# Varying a minibinder against a CdiI immunity protein domain

The target is a CdiI immunity protein domain-containing protein from Enterobacterales.

Target sequence: MFANDWWGDFMLEYSVGSSLSRDDLYAELSFNDVQWGEISLSEDKKEVKIIIYPDSDFLEFNYSEFLLLIEKAKDHLLRLEPLV

Starting binder: RPPPAWRVVFPDDTDPDHYDYEIHADEEAAALPPDAFEAQVREILARHSPPPVVAVAIAELREALRRPPERISPGRVAYRLRVSREADRRAAQ

In silico complex, binder last:
Amino acid sequence: MFANDWWGDFMLEYSVGSSLSRDDLYAELSFNDVQWGEISLSEDKKEVKIIIYPDSDFLEFNYSEFLLLIEKAKDHLLRLEPLV
Amino acid sequence: RPPPAWRVVFPDDTDPDHYDYEIHADEEAAALPPDAFEAQVREILARHSPPPVVAVAIAELREALRRPPERISPGRVAYRLRVSREADRRAAQ
């Protein structure tokens, strides 16, 4: 019998993708389905960038969860789009 | 940069036999004529995948468009595409 864990936990998540308005793959960074930023490559593809979208309120994340997500998102992106 | 009306998502690939792609879209963007939507998705997939994989992914999209999409948040839907790695392995030879 499974432990009665809390279902529907809100999560800090990422997804790697693209759209017609972009020439690159990038990782969307979201919390509870609200996008707050992205990880993408610099135009010359020599560096990884993090872009945080301005908001009227602050965001709060668990320290370890945040670091793990950012690293995982970067690693996933770089497997598909290596640095030059 | 503003969020796009729709996006091709490339999941982290842990299945040895398949690729899983997702198309996330606003409900309005999903109302495009199917041929136009397919053409736009093909353009993005072609930038990042070999032609045989793209062809299979587009066939999967056509099938997925015959069904109601999964609602993933207010006003936003997803189509899930599952593509065998067999096509990719053959193309790599």
């Amino acid at each position: 019998m499974f432990a009665n864990d809390w279902w529907g936990d809100f999560m800090l998540e990422y997804s790697v993708g693209s759209s017609l308005s972009r020439d690159d793959l990038y990782a969307e960074l979201s919390f509870n389905d609200v996008q707050w930023g992205e990880i993408s490559l610099s135009e010359d593809k020599k560096e990884v960038k993090i872009i945080i979208y301005p908001d009227s309120d602050f965001l709060e994340f668990n320290y370890s969860e945040f670091l793990l997500l950012i690293e995982k998102a970067k690693d996933h992106l770089l497997r598909l789009e290596p640095l030059v | 940069r503003p969020p796009p009306a729709w996006r091709v998502v490339f999941p982290d690939d842990t299945d040895p036999d398949h690729y899983d792609y997702e198309i996330h879209a606003d409900e309005e963007a999903a109302a495009l004529p199917p041929d136009a939507f397919e053409a736009q998705v093909r353009e993005i997939l072609a930038r990042h995948s070999p032609p045989p994989v793209v062809a299979v992914a587009i066939a999967e999209l056509r099938e997925a468009l015959r069904r109601p999409p999964e609602r993933i948040s207010p006003g936003r839907v997803a189509y899930r595409l599952r593509v065998s790695r067999e096509a990719d392995r053959r193309a790599a030879q």

All structures and outcomes here are computed predictions, with no binding measured.

## 1. Q40S

The binder's Gln40, in helix 2, rests against target Leu20. Q40S leaves the predicted hold on the target about as it was, so the starting design remains the running best. Serine still reaches Leu20, suggesting that this contact does not need a long side chain.

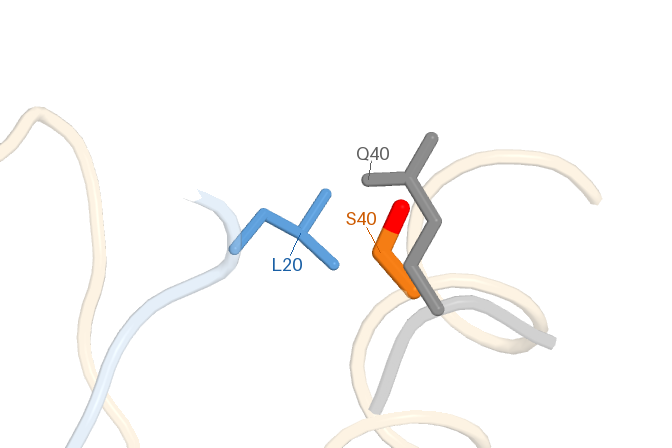
Q40S beside target Leu20, with the old side chain gray, the new one orange and target residues blue. Throughout, dashed lines are the polar contacts of just the one model drawn; only those that persist from model to model count as bonds in the text.

## 2. D12E, I44N, I72V

The binder's loop residue Asp12 contacts target His76 and forms a salt bridge with Arg79. Ile44, in helix 2, covers target Ser18 to Leu20, while Ile72, in strand 3, grazes target Asp33. On this prediction, the substitutions would make binding weaker.

Glu12 pairs with target Lys72 instead, Asn44 trades packing for hydrogen bonds, and Val72 makes no lasting contact. Losing either the Arg79 pairing or the nonpolar cover on Leu20 could be responsible.

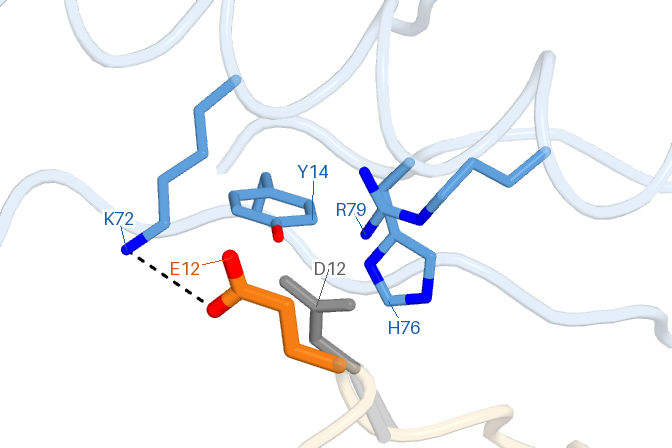
D12E with target Tyr14, Lys72, His76 and Arg79.

## 3. P4Q

Pro4, in the binder's opening loop, lies against target Ser19. Under P4Q, modelled binding is essentially unaffected. Glutamine adds hydrogen bonds to target Ser19 and Ser21, which may be worth little more than the bonds to water they replace.

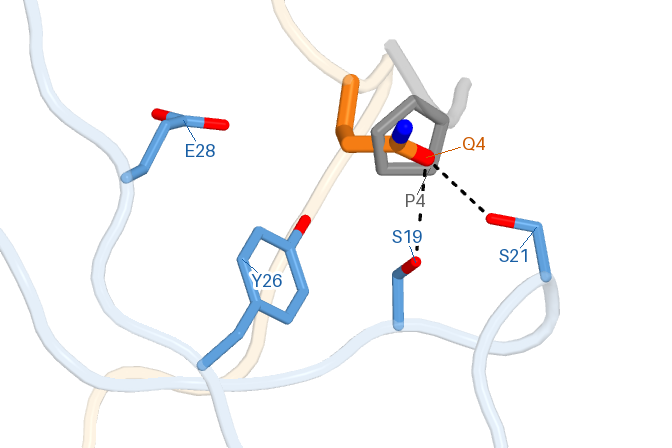
P4Q with target Ser19, Ser21, Tyr26 and Glu28.

## 4. R7Y, I44R

Arg7, in the binder's first strand, hydrogen-bonds to target Ser15 and Tyr26 and pairs with Glu28, while Ile44 sits against target Ser18 to Leu20. The binder carrying both substitutions is predicted to underperform the running best by a wide margin.

Tyr7 still lies on the target's strands but loses Glu28, and Arg44 bonds to the backbone of target Ser19 and Leu20. A long, charged residue may suit isoleucine's spot poorly, though the two effects cannot be separated.

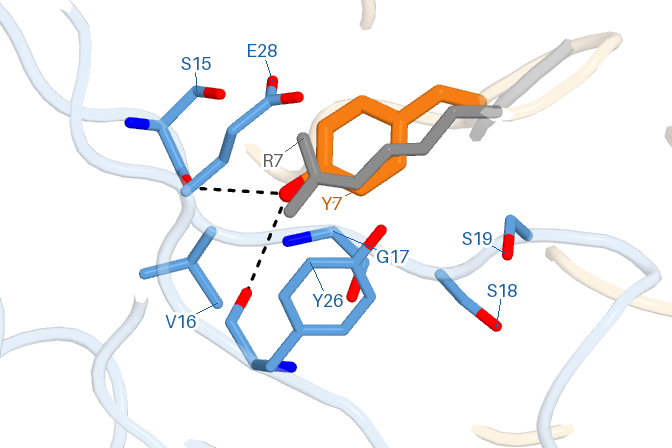
R7Y with target Ser15 to Ser19, Tyr26 and Glu28.

## 5. V8G, D12M, Q40M

The binder's Val8 pairs backbone to backbone with target Ser18. Asp12 engages target His76 and Arg79, and Gln40 touches target Leu20. Versus the running best, this mutant is expected to bind far worse.

It cannot be placed reliably on the target, so its contacts are unknown. Flexible glycine may loosen the strand, and methionine cannot form a salt bridge.

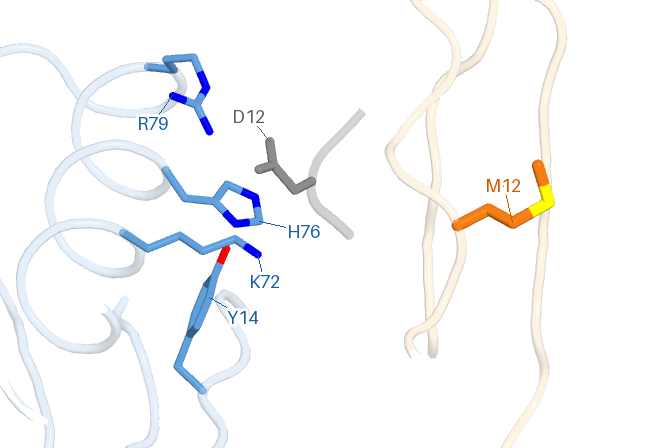
D12M, laid onto the earlier design's pose, near target Tyr14, Lys72, His76 and Arg79.

## 6. R7K, F10Y

Binder Arg7 spans target Ser15, Tyr26 and Glu28. Further along strand 1, Phe10 contacts target Gly17 and Leu25, and its backbone bonds to Val16 and His76. The double substitution compromises predicted affinity.

Tyr10 keeps those contacts and adds target Leu80. Lys7 retains the salt bridge but leaves target Gly17, Ser18 and Tyr26, so reduced coverage of the strands is a plausible cost.

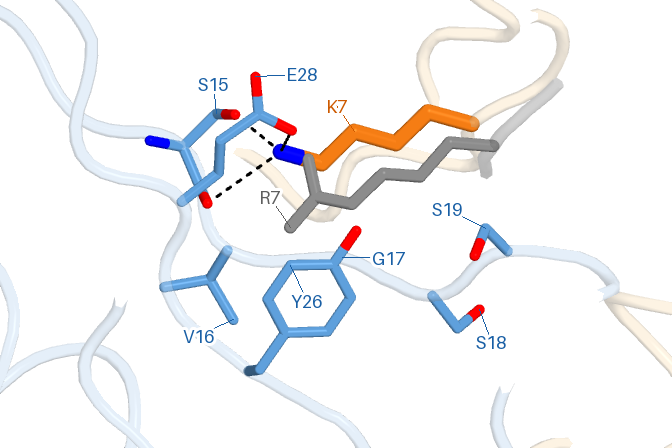
R7K with target Ser15 to Ser19, Tyr26 and Glu28.

## 7. R7M, D12N, Q40K

Binder Arg7 and Asp12 form salt bridges with target Glu28 and Arg79 respectively, and Gln40 meets target Leu20. The substitutions leave the modelled grip looser than that of the running best.

Met7 lies on the strands without hydrogen bonds, Asn12 hydrogen-bonds to Arg79, and Lys40 stays on Leu20. Removing both charge pairs may explain the decline.

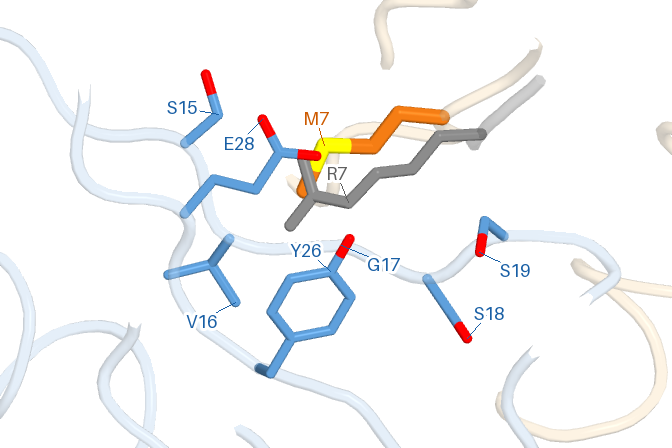
R7M with target Ser15 to Ser19, Tyr26 and Glu28.

## 8. R7K, V8W, F10R

In binder strand 1, Arg7 reaches across to target Tyr26 and Glu28, Val8 pairs with target Ser18, and Phe10 covers target Gly17 and Leu25. By this prediction, the mutant would bind more weakly.

Trp8 adds packing around Leu25, but Lys7 keeps only its salt bridge, and both Arg10 and binder His48 lose Leu25. The added bulk apparently cannot offset the losses around it.

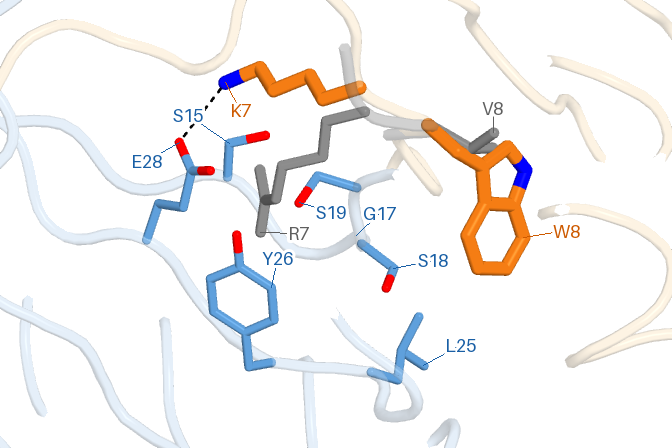
R7K and V8W with target Gly17, Ser18, Leu25, Tyr26 and Glu28.

## 9. V9M, F10L, P11L

Binder Val9 skims target Ser15 to Gly17, Phe10 rests on target Gly17 and Leu25, and Pro11 brushes target His76. Under these substitutions, computed binding is far worse.

Met9 settles against Ser15, and Leu11 remains marginal. Leu10 keeps its backbone bonds but exchanges Gly17 and Leu25 for target Leu80, hinting that an aromatic ring fills this site better.

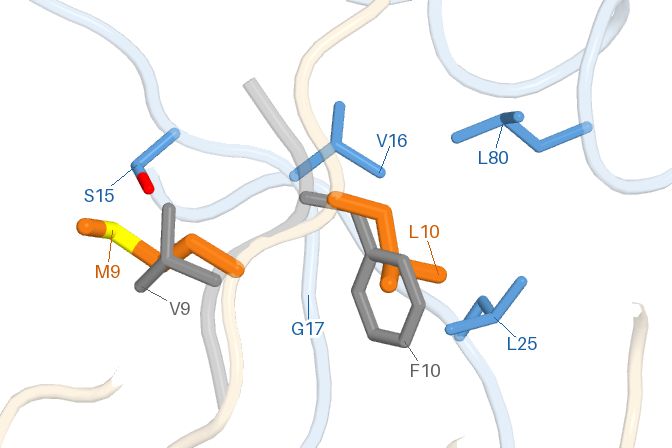
F10L and V9M with target Ser15 to Gly17, Leu25 and Leu80.

## 10. P11G

Pro11, in the loop after binder strand 1, makes only glancing contact with target His76. The binder carrying P11G outperforms the running best in predicted binding, and the substitution is carried forward.

The Gly11 backbone now hydrogen-bonds to His76, the backbone of binder Asp12 bonds to target Arg79, and binder Asp13 meets target Leu80. Replacing rigid proline with glycine probably lets the loop bend toward the target's helix.

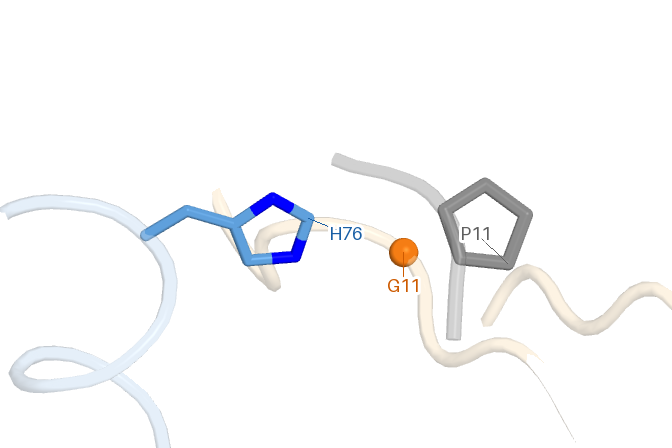
P11G beside target His76.

## 11. P52A, D88V

Neither Pro52, in binder helix 3, nor Asp88, in helix 4, consistently touches the target. The pair boosts predicted affinity and joins P11G in the running best.

The new residues also stay off the interface. Elsewhere, binder Glu43 gains contact with target Leu20, while binder Asp13 and Ser73 lose contacts. These shifts do not clearly explain the result, though alanine generally suits a helix better than proline.

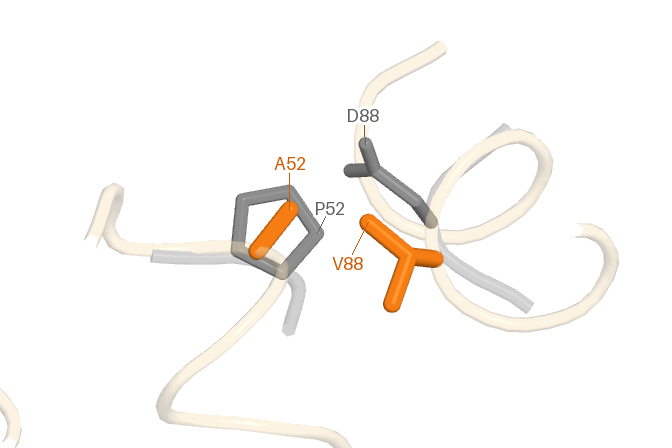
P52A and D88V, with no target residue close enough to draw.

## 12. P4A, R7M, F10R

In the running best, Pro4 touches target Ser19, Arg7 hydrogen-bonds to target Ser15 and Tyr26, and Phe10 lies against target Leu25 and Leu80. Versus that design, this mutant is predicted to bind worse.

Ala4 keeps only faint contact, Met7 packs broadly without hydrogen bonds, and Arg10 again loses Leu25. Placing a charge beside the target's leucines may contribute.

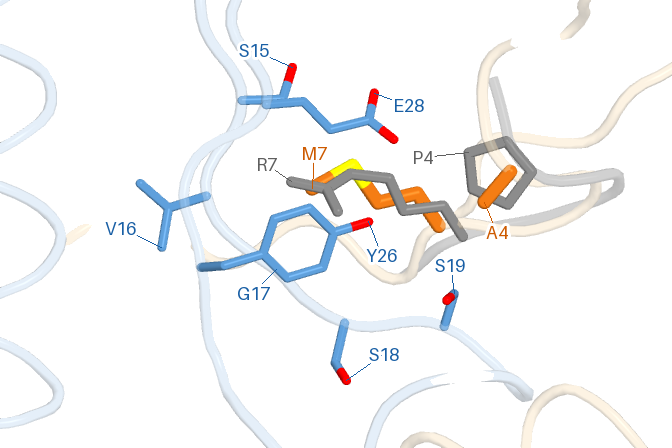
R7M and P4A with target Ser15 to Ser19, Tyr26 and Glu28.

## 13. R7L, V9N, Q40E

Binder Arg7 extends to target Tyr26 and Glu28, while Val9 and Gln40 touch target Ser15 and Leu20 respectively. The substitutions leave the computed hold far looser.

Leu7 reaches only target Gly17 and Ser18, Asn9 hydrogen-bonds to Ser15, and Glu40 stays on Leu20. Leucine's smaller footprint and asparagine's low preference for strands could both matter.

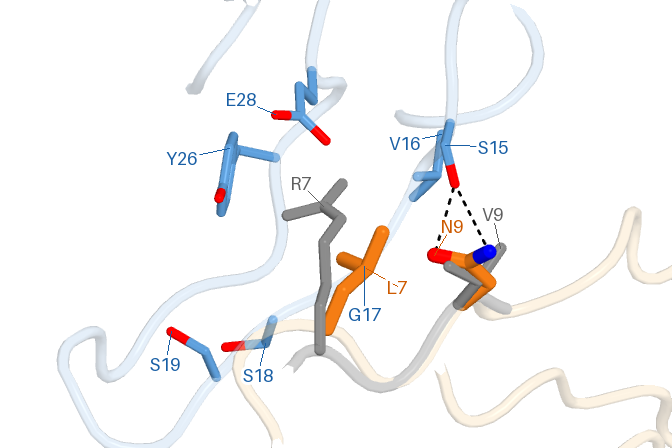
R7L and V9N with target Ser15 to Ser19, Tyr26 and Glu28.

## 14. R1K, R7E, F10A

The binder's terminal Arg1 contacts target Gln35 and Tyr53, Arg7 lies on target Tyr26 and Glu28, and Phe10 meets target Leu25 and Leu80. On this prediction, the changes would make binding much weaker.

Lys1 keeps only Tyr53, Glu7 puts a negative charge beside Glu28, and Ala10 retains just its backbone bond to target Val16. Repulsion and lost hydrophobic packing likely combine.

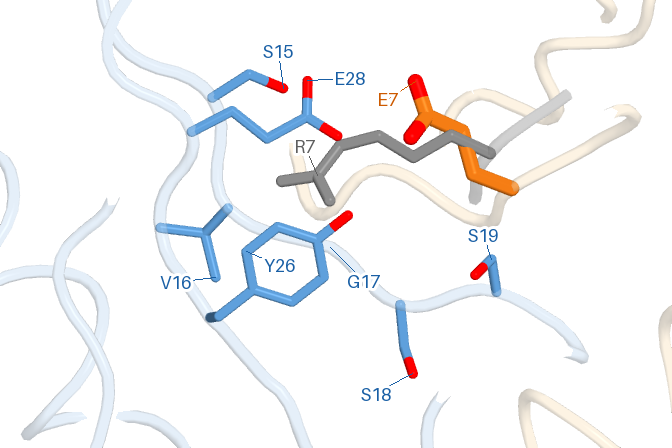
R7E with target Ser15 to Ser19, Tyr26 and Glu28.

## 15. I44T, H48N

On binder helix 2, Ile44 covers target Ser18 to Leu20, and His48 leans on target Asp24 and Leu25. Under these substitutions, predicted binding is worse.

Thr44 loses Leu20, as does binder Trp6, and Asn48 loses Asp24. Binder Arg47 gains polar contacts, but these seemingly fail to compensate for the thinner packing.

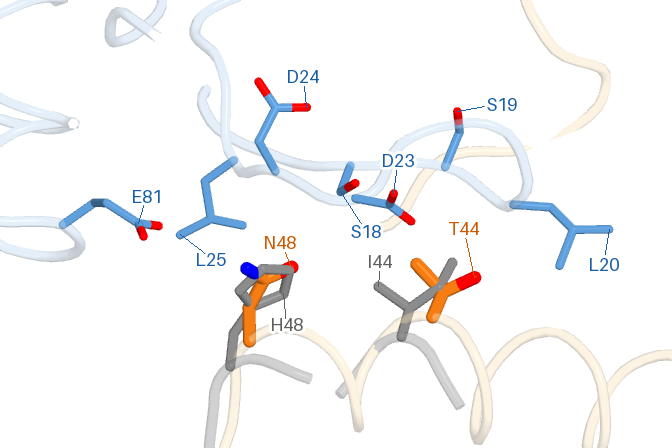
H48N and I44T with target Ser18 to Leu20, Asp23 to Leu25 and Glu81.

## 16. P74S

Pro74, in a binder loop, rests on the target's Trp6. The binder carrying P74S roughly matches the running best in modelled binding and is not kept. Serine makes no stable target contact, suggesting that this one is dispensable.

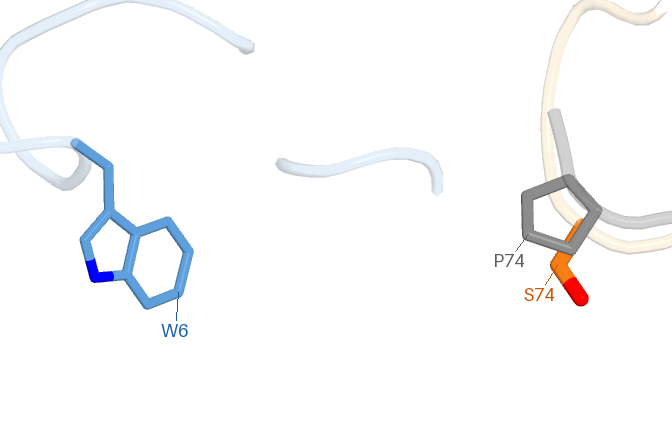
P74S beside target Trp6.

## 17. P4G

Binder Pro4 still sits against target Ser19. Versus the running best, P4G is expected to bind about equally well and is not kept. Glycine loses that contact and binder Arg1 lets go too, so the opening loop probably contributes little.

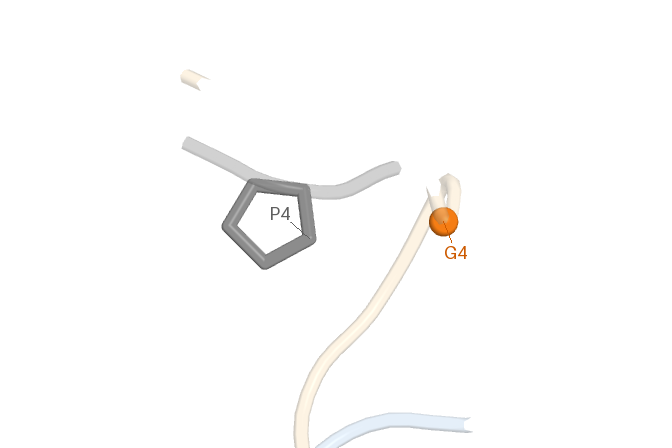
P4G, with the old binder laid onto the new pose and no target residue close enough to draw.

## 18. A5D, W6L, R7F

The binder's loop residue Ala5 has no regular target partner, Trp6 touches target Leu20, and Arg7 hydrogen-bonds to target Ser15 and Tyr26. The triple substitution boosts predicted affinity and becomes the running best.

Asp5 stays off the interface, and Leu6 only grazes target Ser18 and Ser19. Phe7 spreads across target Ser15 to Ser18, Tyr26 and Glu28, while binder Arg47 gains bonds to the backbone of target Ser19 and Leu20. A flat, nonpolar ring may suit the space above target Gly17, although no mutant isolates R7F.

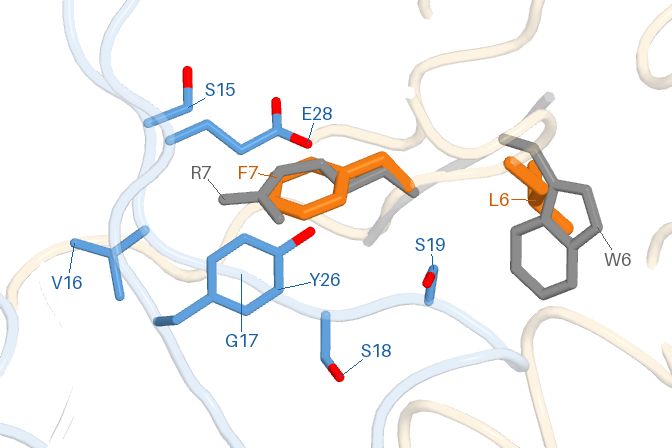
R7F and W6L with target Ser15 to Ser19, Tyr26 and Glu28.

## What this target wants from a binder

The best design overall carries A5D, W6L, R7F, P11G, P52A and D88V, and is predicted to bind far better than the start, with a confidently modelled interface.

Final binder: RPPPDLFVVFGDDTDPDHYDYEIHADEEAAALPPDAFEAQVREILARHSPPAVVAVAIAELREALRRPPERISPGRVAYRLRVSREAVRRAAQ

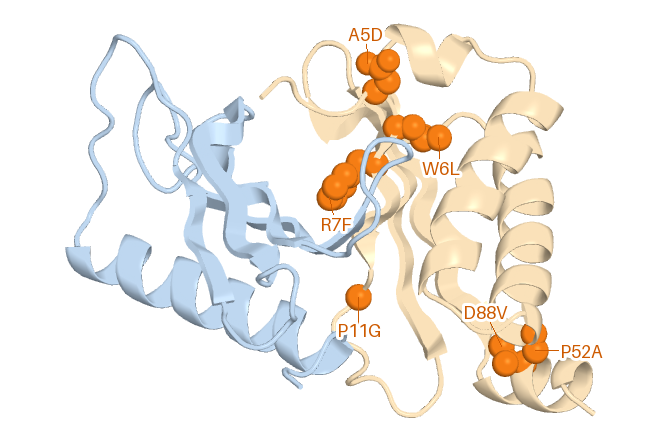
The final complex, with the target pale blue, the binder pale orange and side chains that differ from the start as orange spheres.

The predictions favor a binder strand whose Val8 and Phe10 pair with the backbone of target Ser18 and Val16. Phenylalanine appears to suit both position 7, over target Gly17 and Tyr26, and position 10, against target Leu25. They also favor glycine at 11, the only gain traced to a single substitution, followed by Asp12 beside target His76 and Arg79.

On binder helix 2, the favored set is nonpolar Ile44 against target Leu20, Arg47 bonding to the backbone of that loop, and His48 over target Asp24 and Leu25. Binder positions 4, 40 and 74 tolerate the single changes tried, while Ala52 and Val88 help as a pair away from the interface.

The predictions disfavor mutants with a negative charge or reduced coverage at binder position 7, glycine at 8, a non-aromatic residue at 10, or a polar or charged residue at 44. Each of those warnings rests on combined substitutions, so the blame for any one remains an inference.